The target is an acetyltransferase family protein from Planococcaceae.

Target sequence: MNIQIEKSTNAKVIHKIMMKAYEEYAHDAAPSSALSETVSSIKEALLNGQEALVGTIAGQPIACVRYKIHDNGLQFFRMSVLPTMQGLGIAKQLINELEQIARTANLNTIYCRVRVSVLRNLQLYQSKGYSIYDQETVMTDEGVPIEVVSMKKIIAPLT

Starting minibinder, 75 residues: SEFARRLRAIFEEWQNRPPPISKEIAAIRERVKQIVLDDRAARGLPEVSDKQIFRETDAPLRKLYQALGTDAFDA

A model of the two together, with the target as the first chain:
Amino acid sequence: MNIQIEKSTNAKVIHKIMMKAYEEYAHDAAPSSALSETVSSIKEALLNGQEALVGTIAGQPIACVRYKIHDNGLQFFRMSVLPTMQGLGIAKQLINELEQIARTANLNTIYCRVRVSVLRNLQLYQSKGYSIYDQETVMTDEGVPIEVVSMKKIIAPLT
Amino acid sequence: SEFARRLRAIFEEWQNRPPPISKEIAAIRERVKQIVLDDRAARGLPEVSDKQIFRETDAPLRKLYQALGTDAFDA
């Protein structure tokens, strides 16, 4: 599936895609904290150094990911693909774009964090060459413990 | 305020580093707890239960983690 991927500061579009993609977690015992974010919180994050990619098909926004660049690496989070567009390799295309951004910026490492229970995302990142380097038990606001892994991929800079 | 300055200093220390691992997260929590205790002492506030100190530490800690992106994970 070919999509157009571009940087975006449109917090309303980013929020809408994220809310739709994370809707499947709304009834979990420990719902995703993504569901508590607002357009305003995303605007603030973008003003404070976060960035975002939005994927479109025929001008329609259907996927997004947020990220932050630090001294030697890039951390991404809130990988979001509309439910009707899942299973088409779109998240892999967003990851490819993040890796290209990192290579162009001469960054050494890309990072993400994943709930262990979300096996499809864990397996997706492992298939892209990401490896687990830390695990943590997080207590949610509902008092439910969840297991979160930190993952990274070492990348080579452009020559 | 000194409270805000010290919290900002932690943010600035971490904003350009890799995401903290679990050991580093525990250390950050202890630093924020001490900032809360010091702020209470500087304001002449009475000693309170461990439970209240935990609550007062949790709010600034959540704001710090949100600013650093450490509470943002996929799914």

All the structures and binding effects we look at are computed predictions, and none has been measured.

## Mutant 1: N16Y and F73W

We begin with N16Y and F73W, and the mutant is predicted to bind more weakly than the starting design. Both put large aromatic rings in binder loops. Neither design can be placed reliably on the target, so we have no contacts to explain the drop.

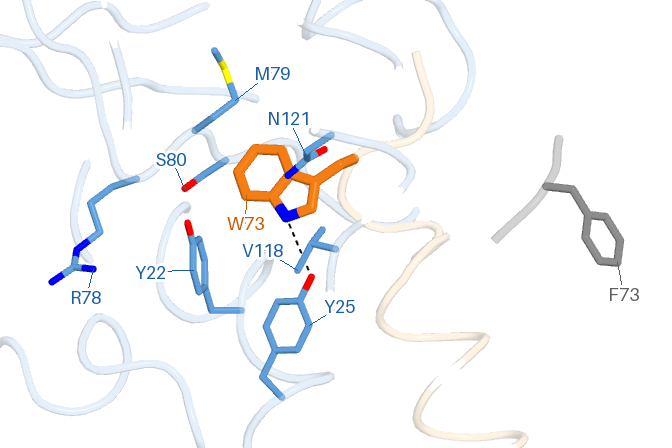
F73W is overlaid near target Y22, Y25 and R78, with the old side chain gray, the new one orange and target residues blue. Only one of the repeated predictions is pictured each time, with dashes for its possible hydrogen bonds; the description keeps to bonds found in a majority of the models.

## Mutant 2: I25V and L68G

Together, I25V and L68G are inferior by the score. Valine trims a side chain in binder helix 2, and glycine removes one in helix 3. Glycine can loosen a helix, but without a trustworthy pose that is only a guess.

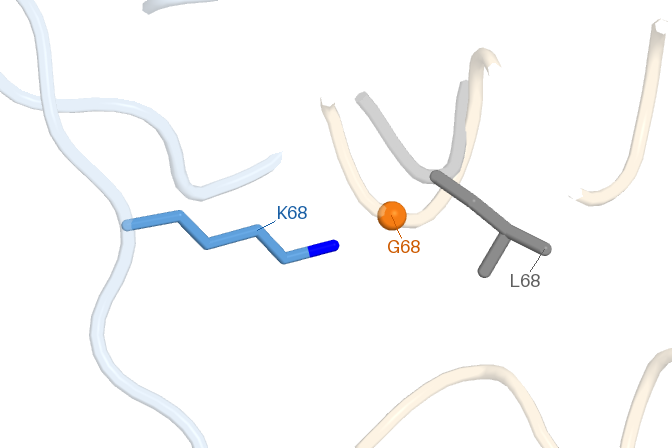
L68G is shown beside target K68.

## Mutant 3: P19I

P19I alone weakens predicted binding. This binder loop may benefit from proline's stiffness, though the placement is too uncertain to tell.

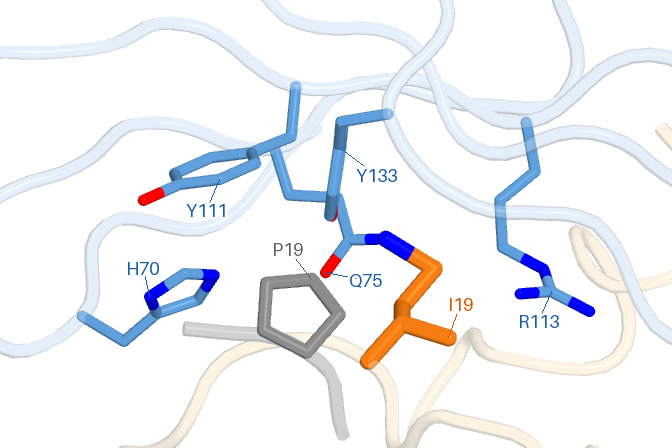
P19I appears with target Q75, Y111 and R113.

## Mutant 4: S22R and L68E

With S22R and L68E, we get a mutant predicted to bind more weakly. Binder helix 2 gains a positive charge, and helix 3 trades a hydrophobic residue for a negative one. Where those charges would meet the target is unresolved.

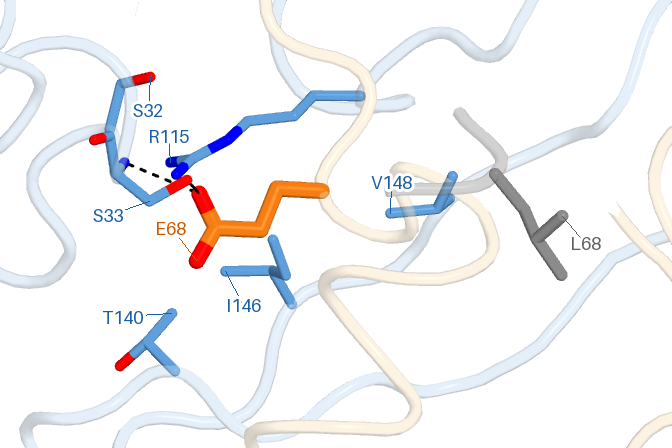
An overlay shows L68E with target S32, S33 and R115.

## Mutant 5: P18L

Next is P18L, which is inferior by the score. Leucine frees the backbone at another of the binder's loop prolines. That flexibility could be costly, but we have no dependable contacts to check.

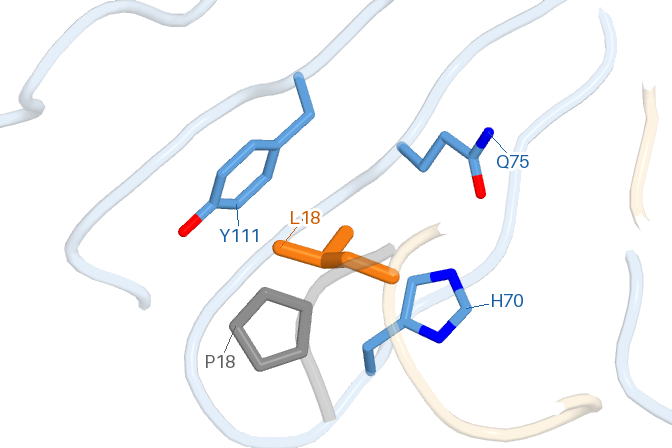
P18L is drawn with target H70, Q75 and Y111.

## Mutant 6: D71T and F73L

D71T and F73L leave predicted binding about unchanged. The binder's C-terminal tail gives up a charge and an aromatic ring, and the binder still has no clear position. The starting design remains the current lead.

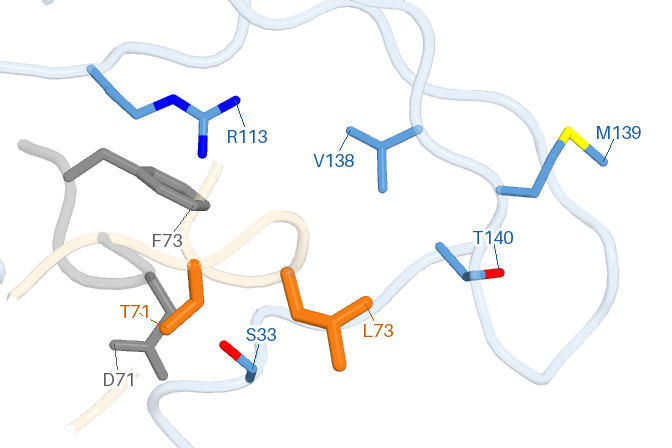
F73L and D71T are overlaid near target S33, R113 and V138.

## Mutant 7: S22K and A72W

The mutant carrying S22K and A72W is predicted to bind more weakly. Both positive replacements for binder S22 have now fared poorly, but each came with another mutation and an uncertain pose, so we cannot blame the charge.

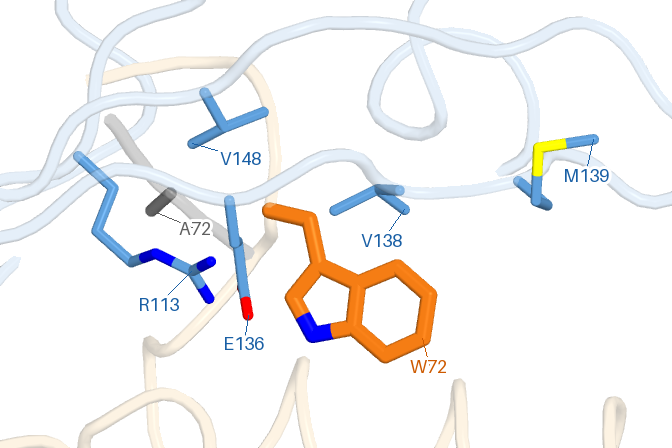
An overlay shows A72W with target R113, E136 and V138.

## Mutant 8: I21F and A75I

I21F with A75I proves inferior by the score. Each enlarges a hydrophobic side chain in a binder loop, one at the very end of the chain. The modelled complex is too doubtful to say why this fails to help.

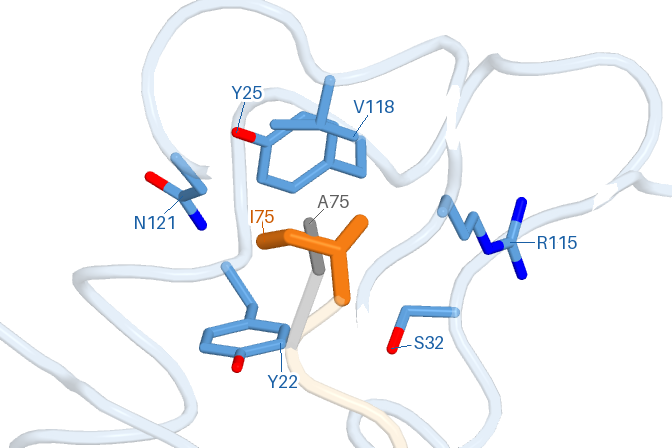
A75I appears with target Y22, Y25 and N121.

## Mutant 9: R17L and P18V

When we combine R17L and P18V, predicted binding weakens. One binder loop loses both a charge and a proline, and no reliable contacts separate their effects.

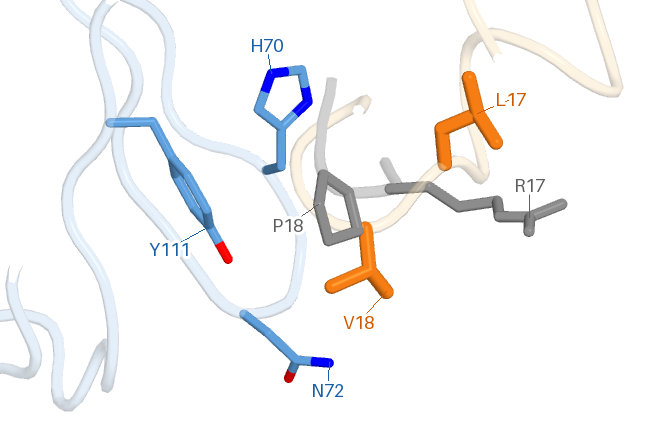
P18V and R17L are shown with target H70, N72 and Y111.

## Mutant 10: P18H and F73E

P18H and F73E give a mutant inferior by the score, again with no settled placement. Leucine, valine and histidine at binder position 18 have all accompanied losses. That suggests a preference for proline, although only leucine was tried alone.

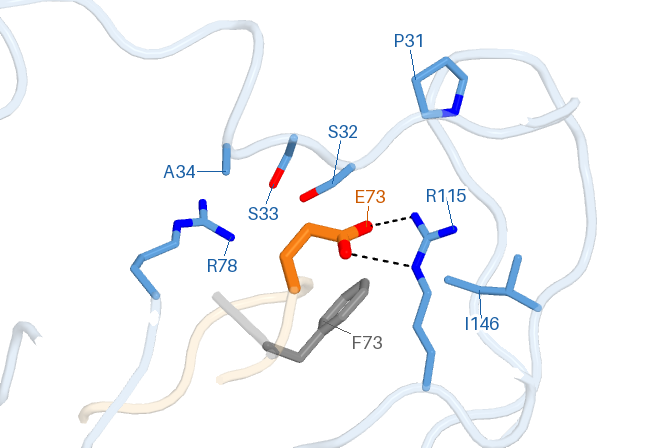
F73E is drawn with target S32, S33, R78 and R115.

## Mutant 11: P19V and A72M

P19V and A72M come out roughly level with the current lead. Here we do have contacts to read: binder V19 rests against target Q75 and R113, and binder M72 against target F77 and R78. They bring no clear predicted gain, so neither mutation is kept.

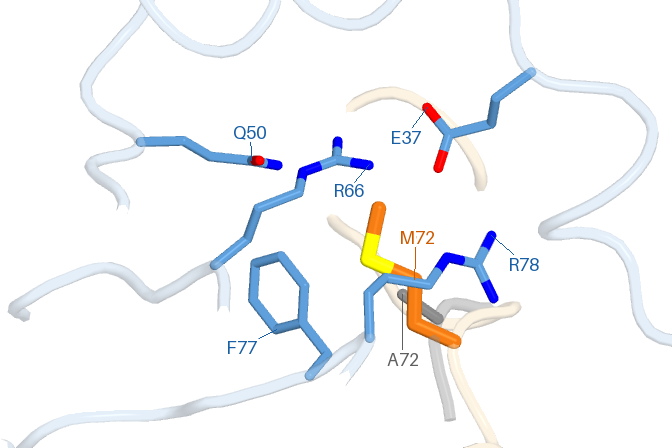
A72M appears with target E37, F77 and R78.

## Mutant 12: Q15Y and I25R

With Q15Y and I25R, the binder is predicted to bind far more tightly. The starting design had no reliable pose. Now binder Y15, in helix 1, lies against target K68 and makes a backbone hydrogen bond to it. Binder R25, in helix 2, forms a salt bridge with target E136 and packs against target R113, despite their like charges.

Isoleucine cannot make that salt bridge, which makes it a plausible source of the gain, but the mutations arrive together. Both are carried forward in the current lead.

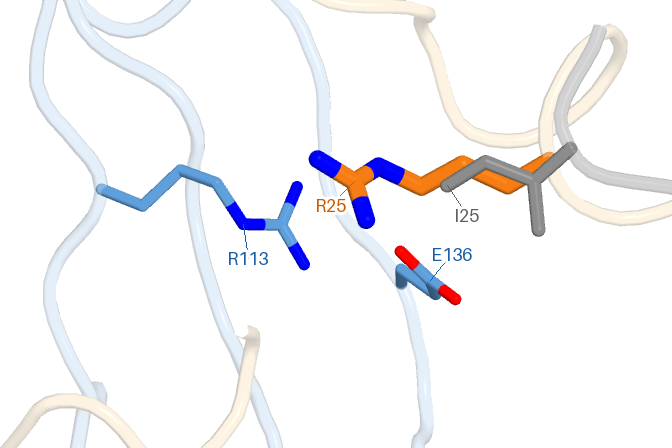
I25R is shown with target R113 and E136.

## Mutant 13: F54D and T70W

F54D plus T70W is far inferior by the score. Binder F54, in helix 3, packed against target M139, a good match of aromatic ring and methionine, whereas aspartate finds no lasting partner. Binder T70 only grazed target Q75 and R113, and W70 makes a backbone hydrogen bond to the latter.

The tail gains packing on target F77, R113 and V148, but binder R55 leaves target D141 and binder D71 loses its hydrogen bond to target S33. Either the missing ring or the rearranged tail could be responsible.

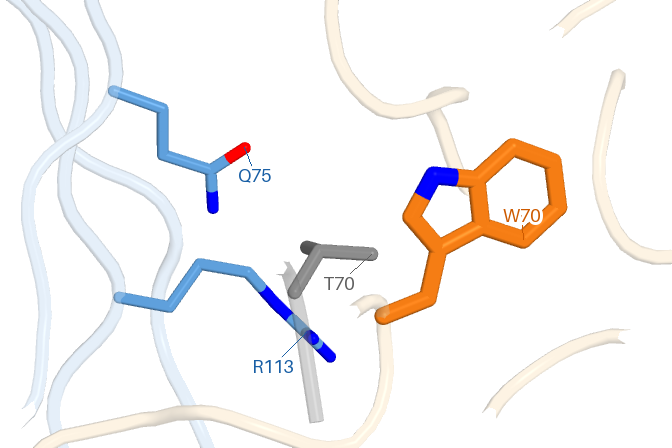
T70W is drawn beside target Q75 and R113.

## Mutant 14: G69V and F73S

Predicted binding is much weaker with G69V and F73S. Binder G69 made a backbone hydrogen bond to target Q75, and valine holds no steady contact. Binder F73 packed against target V138, T140 and I146 while its backbone bonded to target S32 and S33. Serine merely brushes target R113, V114 and R115.

New contacts from binder D74 and A75 apparently cannot compensate, and binder I21 and Q66 lose their hold on target D134 and Q50. Valine may restrict the loop, or serine may be too small to anchor it.

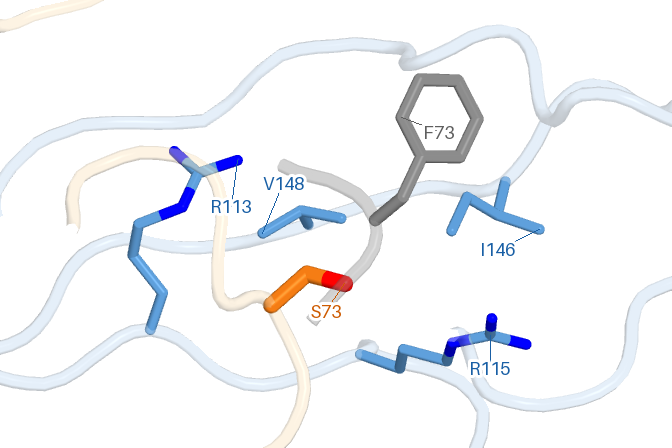
An overlay shows F73S with target R113, R115 and I146.

## Mutant 15: Y15Q and F73D

Now take Y15Q and F73D: this mutant is predicted to bind more tightly and becomes the current lead. Restoring binder Q15 gives up packing on target K68 but keeps the backbone hydrogen bond, so the tyrosine is dispensable here.

Binder D73 leaves phenylalanine's hydrophobic contacts behind. It sits against target S32 and S33, hydrogen bonds to the side chain and backbone of that S33, and forms a salt bridge with target R115. These partners suit a carboxylate and probably outweigh the lost packing, including that of binder R55 on target D141, though F73D is not tested alone.

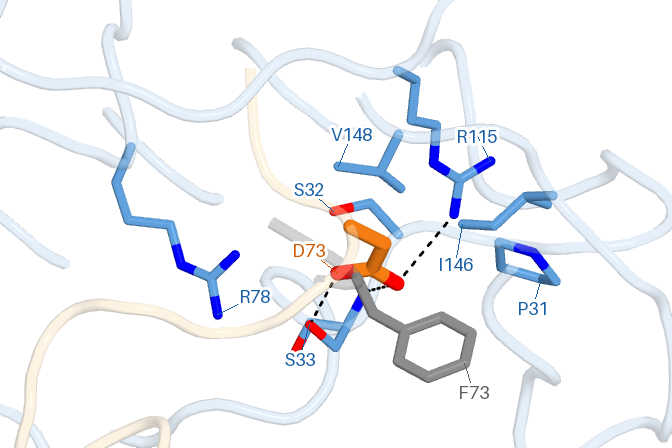
F73D appears with target S32, S33 and R115.

## Mutant 16: D58N

D58N, on its own, is superior by the score. Binder D58, in helix 3, held a negative charge close to target D141. Asparagine is nearly the same size but neutral, and it hydrogen bonds to that aspartate. Binder R55 also regains its packing there.

The likely lesson is that a repulsion has become an attraction. N58 joins R25 and D73 in the current lead.

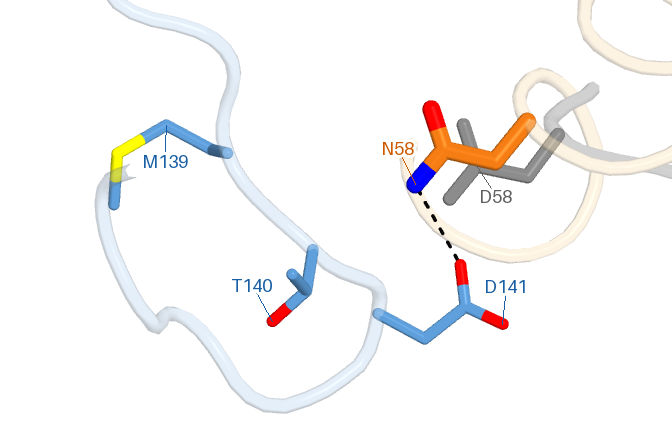
D58N is shown with target M139, T140 and D141.

## Mutant 17: R25T and F54D

The R25T and F54D mutant is predicted to bind far more weakly. Binder T25 still touches target E136 and hydrogen bonds to it, but the salt bridge is gone, as is the packing on target R113. Binder D54 again loses target M139, and binder R55 again loses target D141.

Both mutants containing F54D fall sharply, which points toward a need for the ring without isolating its effect.

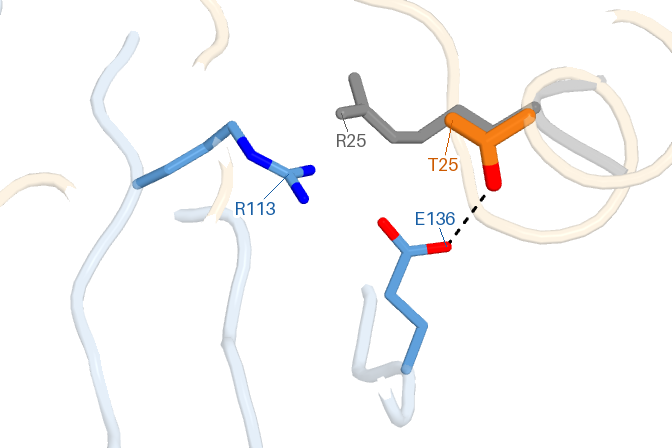
R25T is drawn with target R113 and E136.

## Mutant 18: A72D and A75Q

A72D and A75Q make no appreciable difference to the score, and the current lead stays. Binder D72 keeps alanine's contact with target V138 and adds a salt bridge and a backbone hydrogen bond to target R113, but it also approaches the negative target E136.

Binder Q75 reaches target Y22, Y25, R115 and V118 and hydrogen bonds to target S32. It gives up alanine's packing on target F76 and Y125 and the backbone bonds to target R113 and Y125. Binder D71, meanwhile, loses target S33 and nears target E37. Gains and losses seem to cancel.

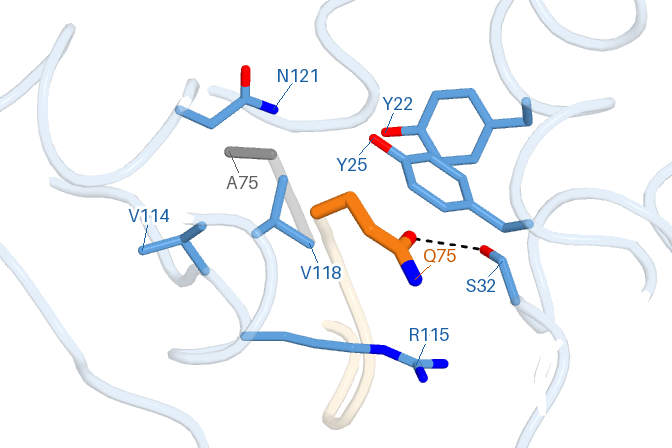
A75Q is overlaid near target Y22, S32 and R115.

## Mutant 19: P19Y and R55N

P19Y with R55N is far inferior by the score. Binder P19 nestled against target Q75 and Y111, while tyrosine leans on target R113 instead. Binder R55 packed against target D141, and the shorter asparagine makes no stable contact.

Elsewhere, binder R25 shifts its packing from target R113 to E136, and binder A67 and A75 lose backbone hydrogen bonds to target Q50 and N121. The disturbance appears to spread, and we cannot assign it to one mutation.

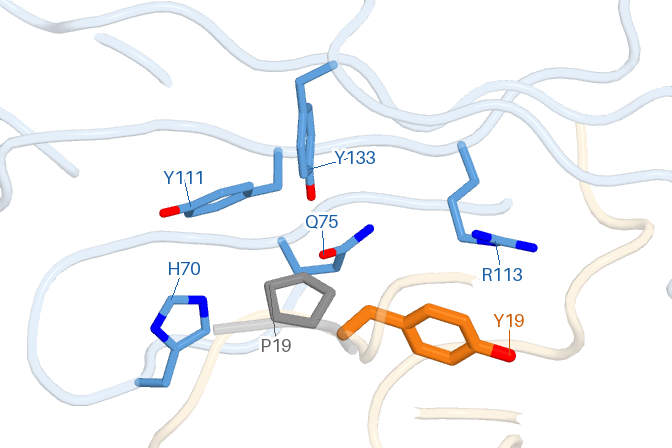
P19Y appears with target Q75, Y111 and R113.

## What the target asks of a binder

The best design overall is mutant 16. It differs from the start by I25R, D58N and F73D, and is predicted to bind far more tightly, through a confidently modelled interface.

Final sequence: SEFARRLRAIFEEWQNRPPPISKERAAIRERVKQIVLDDRAARGLPEVSDKQIFRETNAPLRKLYQALGTDADDA

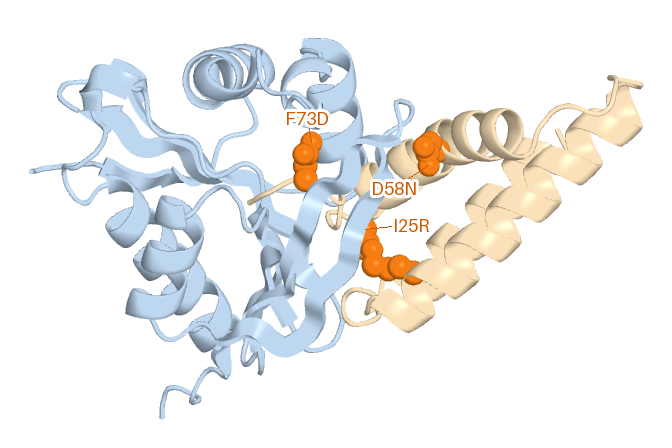
The whole complex shows the target in pale blue and the binder in pale orange, with the side chains changed by I25R, D58N and F73D as orange spheres.

The predictions favor a binder that matches the target's charges site by site. Our cleanest evidence is at binder position 58, where a neutral hydrogen bond donor suits target D141 better than an acid does. They also favor, on evidence from paired mutations, a long positive side chain at binder position 25 for target E136, and a short acid at binder position 73 for target S33 and R115.

Around these, the favored design keeps aromatic F54 against target M139, with binder R55 packing on target D141 and binder R62 forming a salt bridge to it. Its tail is acidic, with binder D71 and D74 pairing with target R78, and ends in a small A75 against target F76 and Y125. Binder P18 and P19 provide a stiff loop along target H70, Q75 and Y111.

As for what to avoid, the predictions argue against an acid facing target D141 and against replacing those prolines, which never helps. Less certainly, they disfavor aspartate at binder position 54, the loss of binder L68, and valine at 69 combined with serine at 73. Simply adding hydrophobic bulk to the binder's loops brings no predicted gain.